Target, an HNH/ENDO VII superfamily nuclease from bacteria (possibly a single domain of it): MRIYGYVFNSNSLVDIFGLMADFPTNVDFTGSPDLFPVTGNQKNIVEIVMTGDRDADFTRAYKEAGISKSEMKGKGYTWHHVHDFDSTTGKTTMQLVTTSPHEAKGSASQFAEHLKVEYDTFEAKMKAYEQGWRKEPKKIKCK
Binder, a nanobody, in its starting form: QVQLQESGGGLVQPGGSLRLSCAASGTDVSKSYLGWYRQAPGKERELVASISPRGSTKYAESVEGRFTISRDNVKNTLYLQMNSLKPEDTAMYYCRDFFTQSWGQGTQVTVSS

Predicted complex (target, then binder):
């Protein structure tokens, strides 16, 4: 009999006997060849104040990096939230890396655990707003 | 302008220890994303250790448990404590500020009996 069970602790997906997935924490691409190869005044490691929303975080990171978000579309890169969230300031480090399969706990998980919300939800954006880290979010209506 | 100056390298026997320093000016070490790289002759420069502004650290697998990155915010200086040194640790060591993309000039570490 093959048993597939999932045991969720705060940040792990586990099944019994071969489908156990334990996502690494503290993945850090500093010095990695997976980092976007910057030119000129561009940066691939930057600091942002977190927003509760990954798309808004990425927009802030691109601005800090001096990299056009639209020029990066389709190039196979994404921003990684380093596991260095500061709950007092809302700050974290962001790293622009290849969109290779990497599932890792980072500052979005730290934010979620600290503020008791799920990242990328209206509730997370409201918590960031209450901390002074972003403008008040608008509720998105479905068509 | 950011300036980084390494010191503390030298000749040491296997199993010995050294502490490297990187004195910074033009940047605040406590708010910087900093690291140590090394380059052995004929090899590519590789990351040894890094520390984020919030204190999150990363180590190359080959040095984990033996090296410790730290900083002194009063002296505005980055450190690398290197223990249990091995001949393969022989290299030129450089400090780097990732936010400004600045490099120091390097300090030589030689581990030889």
């Amino acid at each position: 009999m093959r048993i597939y069970g999932y045991v969720f602790n705060s940040n792990s997906l586990v099944d019994i006997f071969g489908l156990m997935a334990d996502f690494p924490t503290n993945v850090d691409f500093t010095g990695s060849p997976d980092l976007f190869p910057v030119t000129g005044n561009q940066k691939n490691i930057v600091e942002i104040v977190m927003t509760g929303d990954r798309d808004a975080d990425f927009t802030r990171a691109y601005k800090e990096a001096g990299i056009s978000k639209s020029e990066m579309k389709g190039k196979g890169y994404t921003w990684h939230h380093v596991h260095d969230f500061d709950s007092t300031t809302g700050k974290t480090t962001m790293q622009l890396v290849t969109t290779s399969p990497h599932e890792a706990k980072g500052s979005a998980s730290q934010f979620a655990e600290h503020l008791k919300v799920e990242y990328d939800t209206f509730e997370a954006k409201m918590k960031a707003y209450e901390q002074g880290w972003r403008k008040e979010p608008k509720k998105i209506k479905c068509k | 302008q950011v300036q980084l100056q390494e010191s503390g390298g030298g000749l040491v026997q296997p199993g010995g220890s050294l502490r490297l320093s990187c004195a910074a000016s033009g940047t605040d070490v406590s708010k910087s994303y900093l690291g140590w790289y090394r380059q052995a002759p004929g090899k590519e420069r590789e990351l040894v250790a890094s520390i984020s502004p919030r204190g999150s650290t990363k180590y190359a697998e080959s040095v984990e448990g033996r090296f410790t990155i730290s900083r002194d915010n009063v002296k505005n200086t980055l450190y690398l404590q290197m223990n249990s040194l091995k001949p393969e640790d022989t290299a030129m060591y450089y400090c780097r500020d990732f936010f400004t993309q600045s490099w120091g000039q390097g300090t030589q570490v030689t581990v030889s009996s």

Without any laboratory measurement, a structure prediction model's own confidence in the interface decides each comparison here, so structures and outcomes alike are computed. Residues are numbered sequentially along each chain as shown, not by an antibody scheme.

The target site joins strands to loops. Ile45, Val46 and Glu47 lie on one strand stretch, and Lys91, Thr92, Thr93 and Gln95 on another. Around them run loops containing Asp28 to Gly31, Gln42 to Asn44, and His83 to Asp86. The surface is therefore mixed: a greasy patch at Ile45 and Val46, several threonines, and a strongly acidic area at Glu47, Asp84 and Asp86. The starting nanobody meets it with Tyr33 in CDR1, Leu47 in the framework, Ser50, Ser52, Arg54 and Lys58 in CDR2, and Phe98, Phe99 and Gln101 in CDR3.

Each candidate below changes the parent sequence, meaning the best design so far.

### Candidate 1: S52V/F99L

Scoring S52V/F99L suggests poorer predicted binding to the target. In the parent sequence, Ser52 hydrogen-bonds to the target's Asp84, while Phe99 lies against Ile45, Val46 and Glu47. Val52 turns instead to Asp28 and Thr30, and Leu99 loses Glu47. The binder also shifts, rearranging the contacts of Tyr33. Valine cannot replace serine's hydrogen bond, which may contribute. The parent sequence stays.

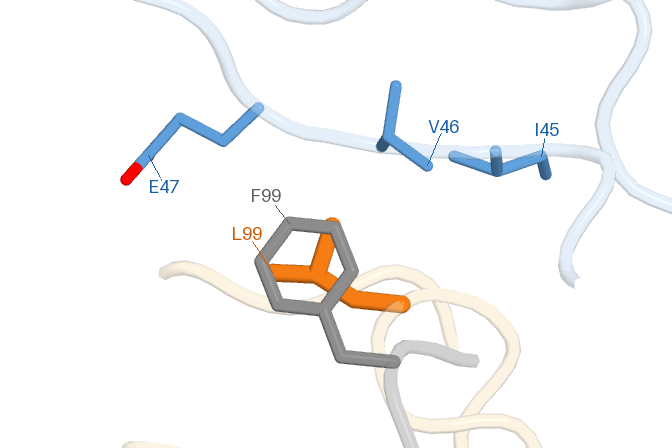
Close-up of F99L, with the old side chain in gray, the new one in orange and the target's Ile45, Val46 and Glu47 in blue. In every panel, a dashed line is a polar contact in that particular model; the text counts only contacts that most of the models share.

### Candidate 2: Y33D/S52I

If you make Y33D/S52I in this binder, predicted binding to the target goes down sharply. Tyr33 hydrogen-bonds to the target's Asp28, Thr30 and Gln95 and rests on Thr30, Ile45 and Thr93; Ser52 bonds to Asp84. The model finds no reliable placement for the variant, so its new contacts cannot be read. Asp33 would bring negative charge near Asp28, a plausible source of repulsion. Neither mutation is kept.

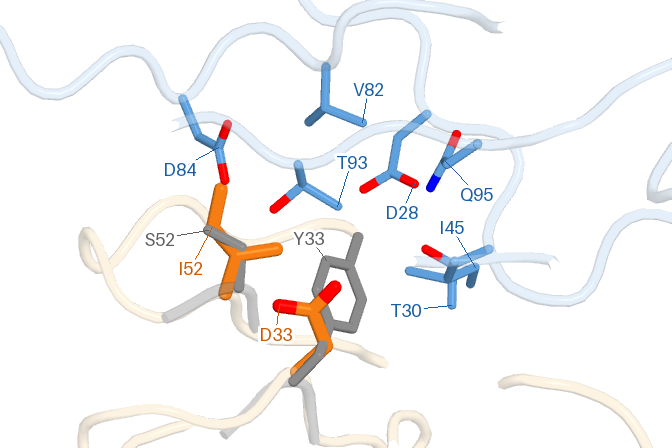
Close-up of Y33D and S52I, laid onto the parent's pose, near the target's Asp28, Thr30, Ile45, Val82, Asp84, Thr93 and Gln95.

### Candidate 3: R54K/Q101N

Judged against the parent sequence, R54K/Q101N confers much diminished predicted binding. Arg54 forms salt bridges with the target's Glu47 and Asp84 and hydrogen-bonds to Thr93 and the backbone of Asp84. The Gln101 side chain bonds to the backbone of Gln42. Both replacements preserve the general chemistry, but lysine has fewer hydrogen-bonding groups than arginine and asparagine is shorter than glutamine. Either difference could matter; the modelled pose is too uncertain to tell. The parent sequence is unchanged.

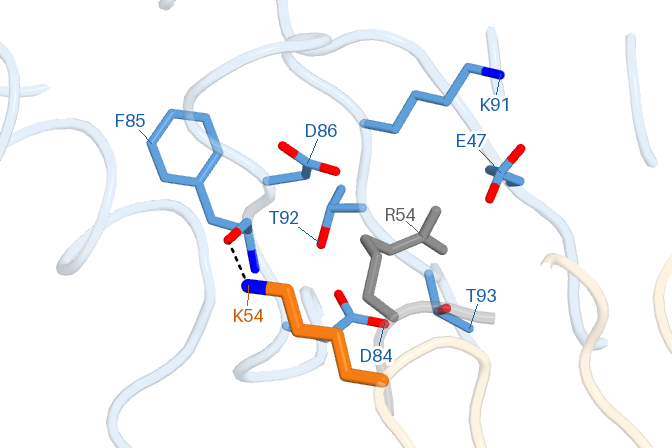
Close-up of R54K near the target's Glu47, Asp84, Phe85, Asp86, Lys91, Thr92 and Thr93.

### Candidate 4: P53H/R54H

Introduced into this binder, P53H/R54H is a large predicted setback for binding. Pro53 only grazes the target's Glu47, Asp84 and Thr93, whereas Arg54 is anchored among the acidic residues. Histidine is shorter than arginine and often uncharged, so it probably serves this acidic pocket less well. No trustworthy pose emerges, and the two mutations cannot be separated. Pro53 and Arg54 remain.

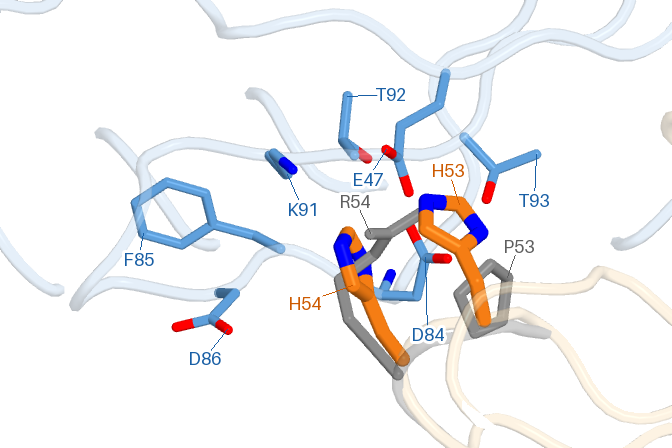
Close-up of R54H and P53H, laid onto the parent's pose, near the target's Glu47, Asp84, Phe85, Asp86, Lys91, Thr92 and Thr93.

### Candidate 5: F98Y/F99Y

The F98Y/F99Y variant is likely, by prediction, to bind the target far less avidly than the parent sequence. Phe98 covers the target's Thr30 and Ile45. Phe99 covers Ile45, Val46 and Glu47, while its backbone hydrogen-bonds to Lys43. Tyrosine keeps the aromatic ring but adds a polar hydroxyl, which may be unwelcome against the greasy part of this surface. The variant's own contacts are unresolved, and both phenylalanines stay.

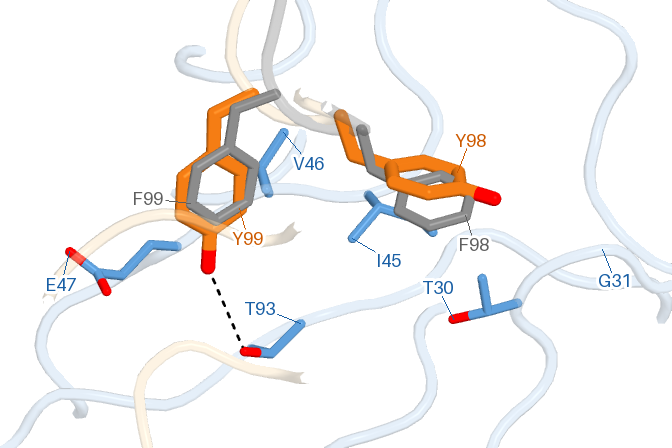
Close-up of F99Y and F98Y near the target's Thr30, Gly31, Ile45, Val46, Glu47 and Thr93.

### Candidate 6: Y33Q/R54E

Predicted binding strength for the Y33Q/R54E variant seems far lower than for the parent sequence. Tyr33 contributes an aromatic ring and hydrogen bonds; Arg54 contributes positive charge facing the target's Glu47 and Asp84. Glu54 reverses that charge, so repulsion is a reasonable inference, though Y33Q may also contribute. The model gives no dependable arrangement for the pair. Neither mutation goes forward.

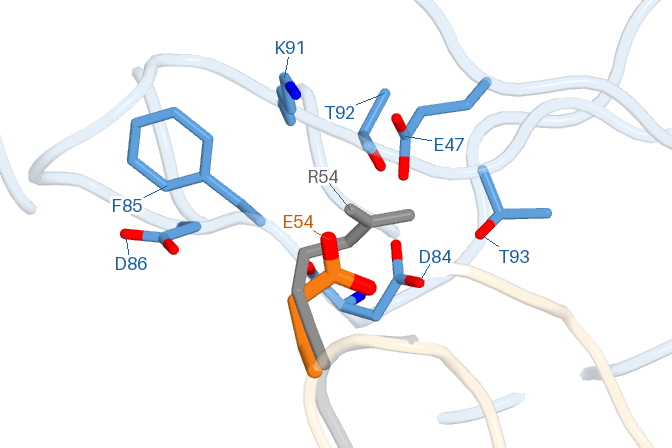
Close-up of R54E, laid onto the parent's pose, near the target's Glu47, Asp84, Phe85, Asp86, Lys91, Thr92 and Thr93.

### Candidate 7: R54A/K58Y

Scoring R54A/K58Y suggests essentially unchanged predicted binding to the target. The pose, however, is different. Ala54 has no lasting target contact, and Tyr58 lies against Glu130 instead of repeating Lys58's hydrogen bonds to the backbones of Asp28 and Thr30. The tie therefore does not show that Arg54 or Lys58 is dispensable at the original site. The contacts do not explain it, and the parent sequence is retained.

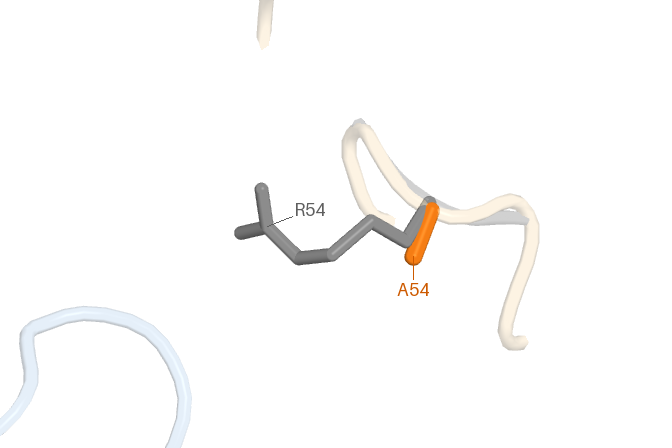
Close-up of R54A, with the old binder laid onto the new pose and no target residue near enough to be drawn.

### Candidate 8: S52Q/F99N

If you make S52Q/F99N in this binder, predicted binding to the target drops steeply. Ser52 is a small partner for the target's Asp84, and Phe99 is a large aromatic one for Ile45, Val46 and Glu47. Asn99 is polar and smaller, so it is probably a poor cover for the two hydrophobic residues. The longer Gln52 may matter too, but the uncertain pose cannot apportion the loss. Ser52 and Phe99 stay.

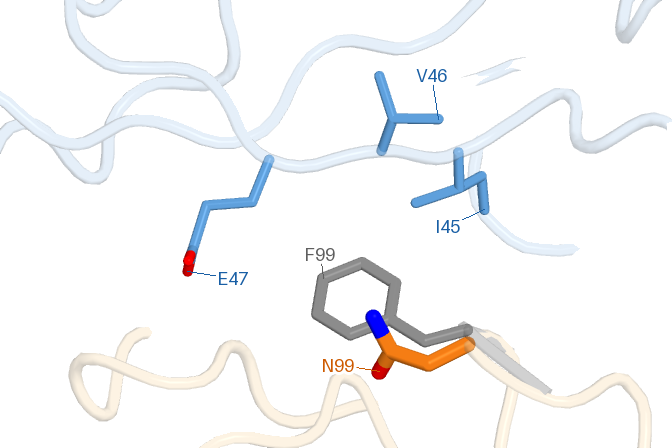
Close-up of F99N, laid onto the parent's pose, near the target's Ile45, Val46 and Glu47.

### Candidate 9: R54L/K58W

Judged against the parent sequence, R54L/K58W confers no clear change in predicted binding to the target. Again the binder adopts another pose: Leu54 makes no steady contact, and Trp58 sits against the target's Glu130. The former salt bridges of Arg54 and backbone hydrogen bonds of Lys58 are absent. As a comparison between two binding modes, this says little about either position at the original site. The mutations are not carried forward.

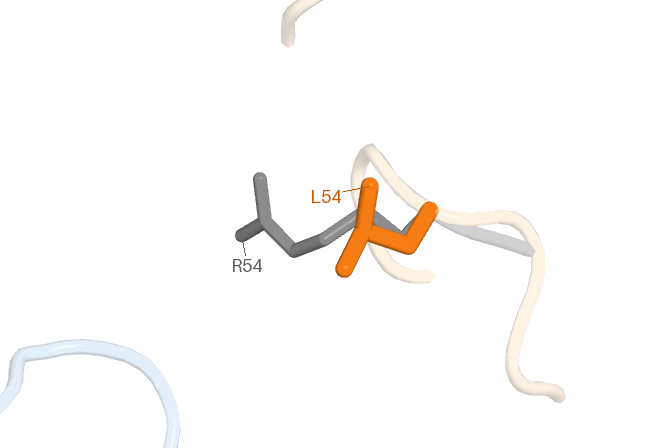
Close-up of R54L, with the old binder laid onto the new pose and no target residue near enough to be drawn.

### Candidate 10: Y33F/S52T

Introduced into this binder, Y33F/S52T is a predicted improvement for binding. Phe33 gives up tyrosine's hydrogen bonds to the target's Asp28, Thr30 and Gln95 but still covers Thr30, Ile45 and Thr93. Thr52 keeps the hydrogen bond to Asp84. Less polar surface to bury at position 33 may help, although the pair does not isolate that effect. Both mutations enter the parent sequence.

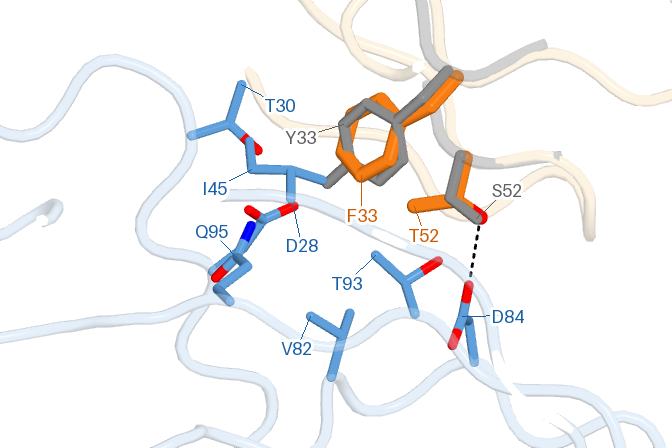
Close-up of Y33F and S52T near the target's Asp28, Thr30, Ile45, Val82, Asp84, Thr93 and Gln95.

### Candidate 11: F33G/K58L

The F33G/K58L variant is likely, by prediction, to bind the target far less avidly than the parent sequence. Glycine removes the ring that covers Thr30, Ile45 and Thr93. Leucine cannot make Lys58's side-chain hydrogen bonds to the backbones of Asp28 and Thr30. Either loss could plausibly hurt, but the model cannot place the variant reliably. Phe33 and Lys58 remain.

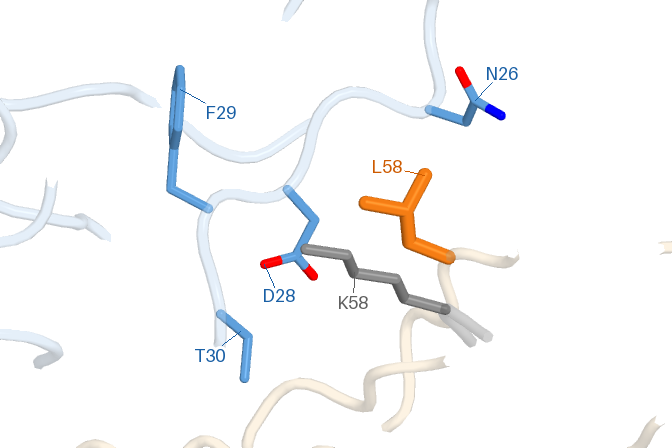
Close-up of K58L near the target's Asn26, Asp28, Phe29 and Thr30.

### Candidate 12: T57I/F98L

Predicted binding strength for the T57I/F98L variant seems higher than for the parent sequence. Neither Thr57 nor Ile57 has a steady target contact. Leu98 still touches the target's Thr30 but no longer Ile45, and the binder's Leu47 loses Gly31. The listed contacts thus shrink and do not explain the gain, nor can it be assigned to one mutation. Ile57 and Leu98 are both carried forward.

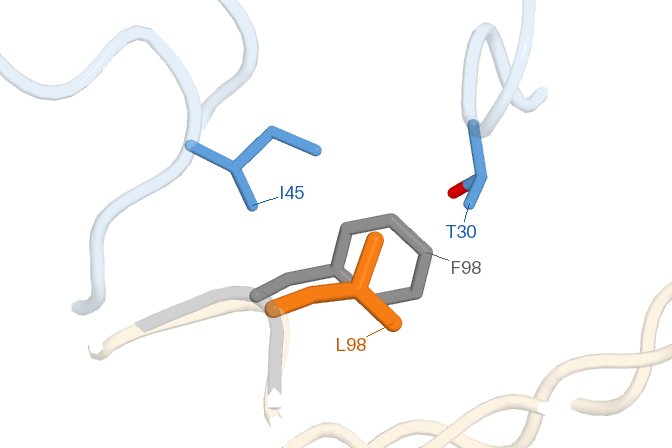
Close-up of F98L near the target's Thr30 and Ile45.

### Candidate 13: F33Y

Scoring F33Y suggests poorer predicted binding to the target. This single mutation restores tyrosine's hydrogen bonds to the target's Asp28, Thr30 and Gln95, while keeping contact with Ile45 and Thr93. More hydrogen bonds do not bring a better prediction here. One possible reason is the cost of burying the polar hydroxyl. Phe33 stays in the parent sequence.

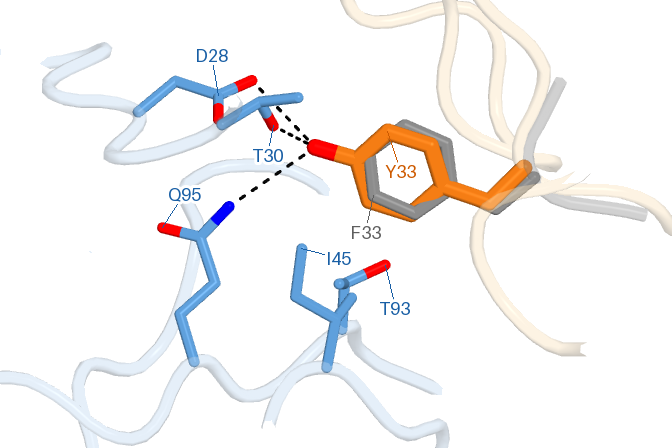
Close-up of F33Y near the target's Asp28, Thr30, Ile45, Thr93 and Gln95.

### Candidate 14: K58N/T100W

If you make K58N/T100W in this binder, predicted binding to the target falls heavily. Asn58 merely grazes Asp28 and Thr30, without lysine's hydrogen bonds to their backbones. Trp100 gains contact with the target's Lys43, and the binder's Leu98 reaches Ile45. These additions do not offset the overall loss. Asparagine's shorter, uncharged side chain may be part of the problem. The parent sequence is unaltered.

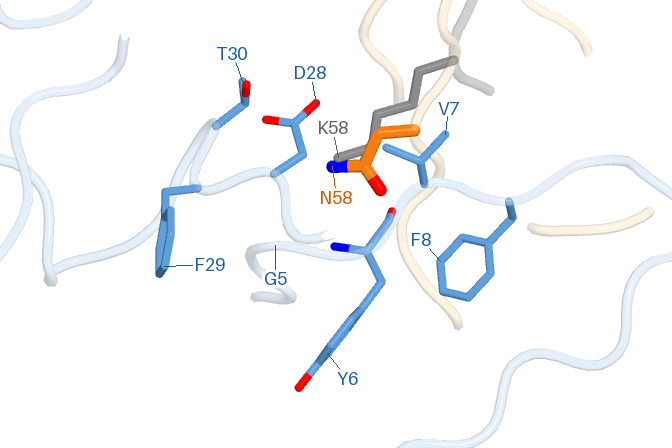
Close-up of K58N near the target's Gly5, Tyr6, Val7, Phe8, Asp28, Phe29 and Thr30.

### Candidate 15: K58L/F99K

Judged against the parent sequence, K58L/F99K confers severely diminished predicted binding to the target. Lys58 holds the backbones of Asp28 and Thr30; Phe99 covers Ile45, Val46 and Glu47. The pair puts a hydrophobic side chain where a charged one works, and a charged one where an aromatic ring works. That mismatch may underlie the result, but no firm pose confirms it. Neither mutation is adopted.

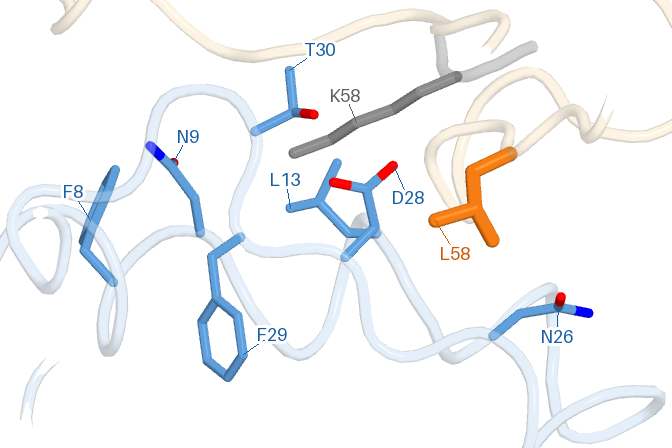
Close-up of K58L near the target's Phe8, Asn9, Leu13, Asn26, Asp28, Phe29 and Thr30.

### Candidate 16: T52G/K58R

Introduced into this binder, T52G/K58R is a major predicted setback for binding. Arg58 reproduces lysine's hydrogen bonds to the backbones of Asp28 and Thr30, but Gly52 loses all steady contact with the target's Asp84. Phe33 also loses Ile45, and Arg54 loses its packing on Glu47. The missing side chain at position 52 is a likely contributor, not a proven one. Thr52 and Lys58 stay.

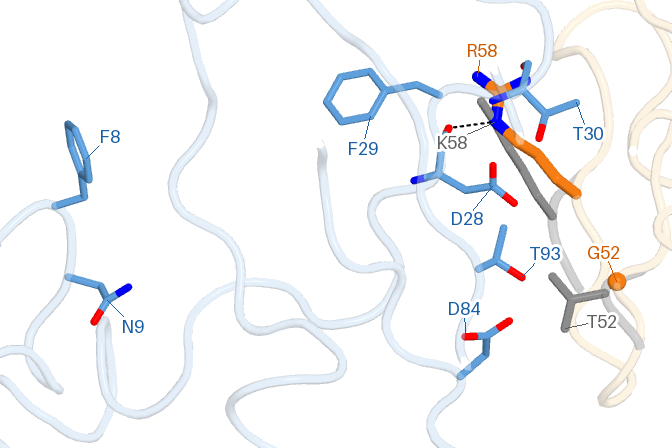
Close-up of K58R and T52G near the target's Phe8, Asn9, Asp28, Phe29, Thr30, Asp84 and Thr93.

### Candidate 17: S56K

The S56K variant is likely, by prediction, to bind the target more avidly than the parent sequence. Ser56 only skims His83 and Asp84. Lys56 lies against His83, hydrogen-bonds to it, and also bonds to the backbone of Thr25. Its longer side chain plausibly reaches partners that serine cannot. As the only mutation, S56K accounts for the predicted gain by itself, and it joins the parent sequence.

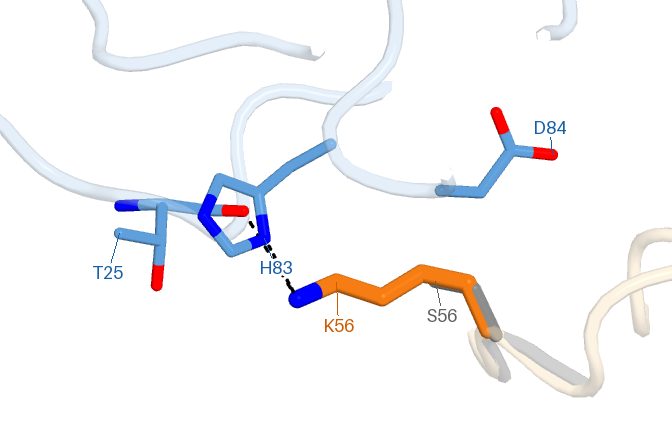
Close-up of S56K near the target's Thr25, His83 and Asp84.

### Candidate 18: P53V/K58G

Predicted binding strength for the P53V/K58G variant seems far lower than for the parent sequence. Pro53 has only marginal contact with the target's Glu47, Asp84 and Thr93. Lys58 does more, and glycine has no side chain with which to replace its hydrogen bonds to Asp28 and Thr30. That loss may matter most, but the unresolved pose leaves the contribution of P53V open. Both mutations are dropped.

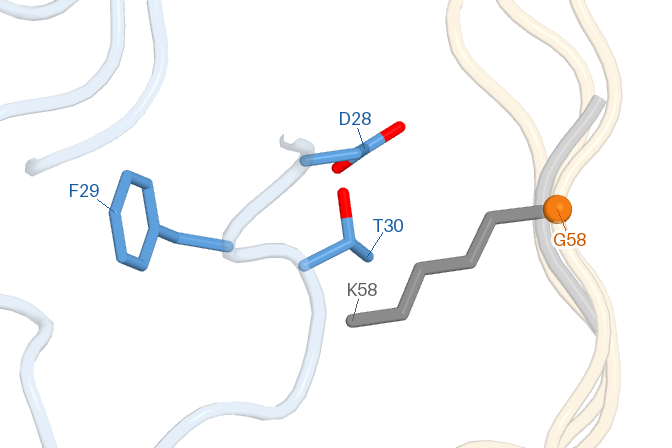
Close-up of K58G, laid onto the parent's pose, near the target's Asp28, Phe29 and Thr30.

### The final design

The best design combines Y33F, S52T, S56K, T57I and F98L: QVQLQESGGGLVQPGGSLRLSCAASGTDVSKSFLGWYRQAPGKERELVASITPRGKIKYAESVEGRFTISRDNVKNTLYLQMNSLKPEDTAMYYCRDLFTQSWGQGTQVTVSS

It is predicted to bind far better than the starting nanobody, in a confidently modelled pose.

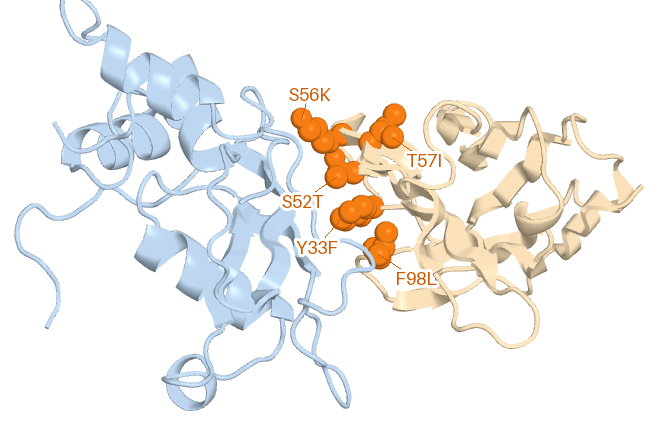
The whole final complex, with the target in pale blue, the binder in pale orange and the side chains that differ from the start as orange spheres.

### What this target wants from a binder

The predictions favor a phenylalanine at position 33, against Thr30, Ile45 and Thr93. The direct comparison with tyrosine supports this; aspartate, glutamine and glycine appear only in losing pairs. At position 52, a small hydroxyl side chain facing Asp84 fares best, with threonine in an improved pair. Valine, isoleucine, glutamine and glycine all occur in poorer ones.

Arg54 suits the acidic area around Glu47 and Asp84. No replacement improves the prediction, and the alanine and leucine pairs tie only by moving elsewhere. Lys56 has the clearest support among the additions, since it was tested alone. At position 58, keep a long, positively charged side chain that can reach the backbones of Asp28 and Thr30. Arginine preserves those contacts, but its pairing with T52G leaves its own value unsettled.

In CDR3, keep Phe99 over Ile45, Val46 and Glu47; leucine, tyrosine, asparagine and lysine all appear in losing pairs. Leu98 is favored together with Ile57, for reasons the contacts do not reveal. Gln101 is worth keeping for its bond to the backbone of Gln42, though its one replacement was tested alongside R54K. Above all, avoid negative charge facing the acidic area, and do not assume that an extra hydrogen bond will improve the prediction.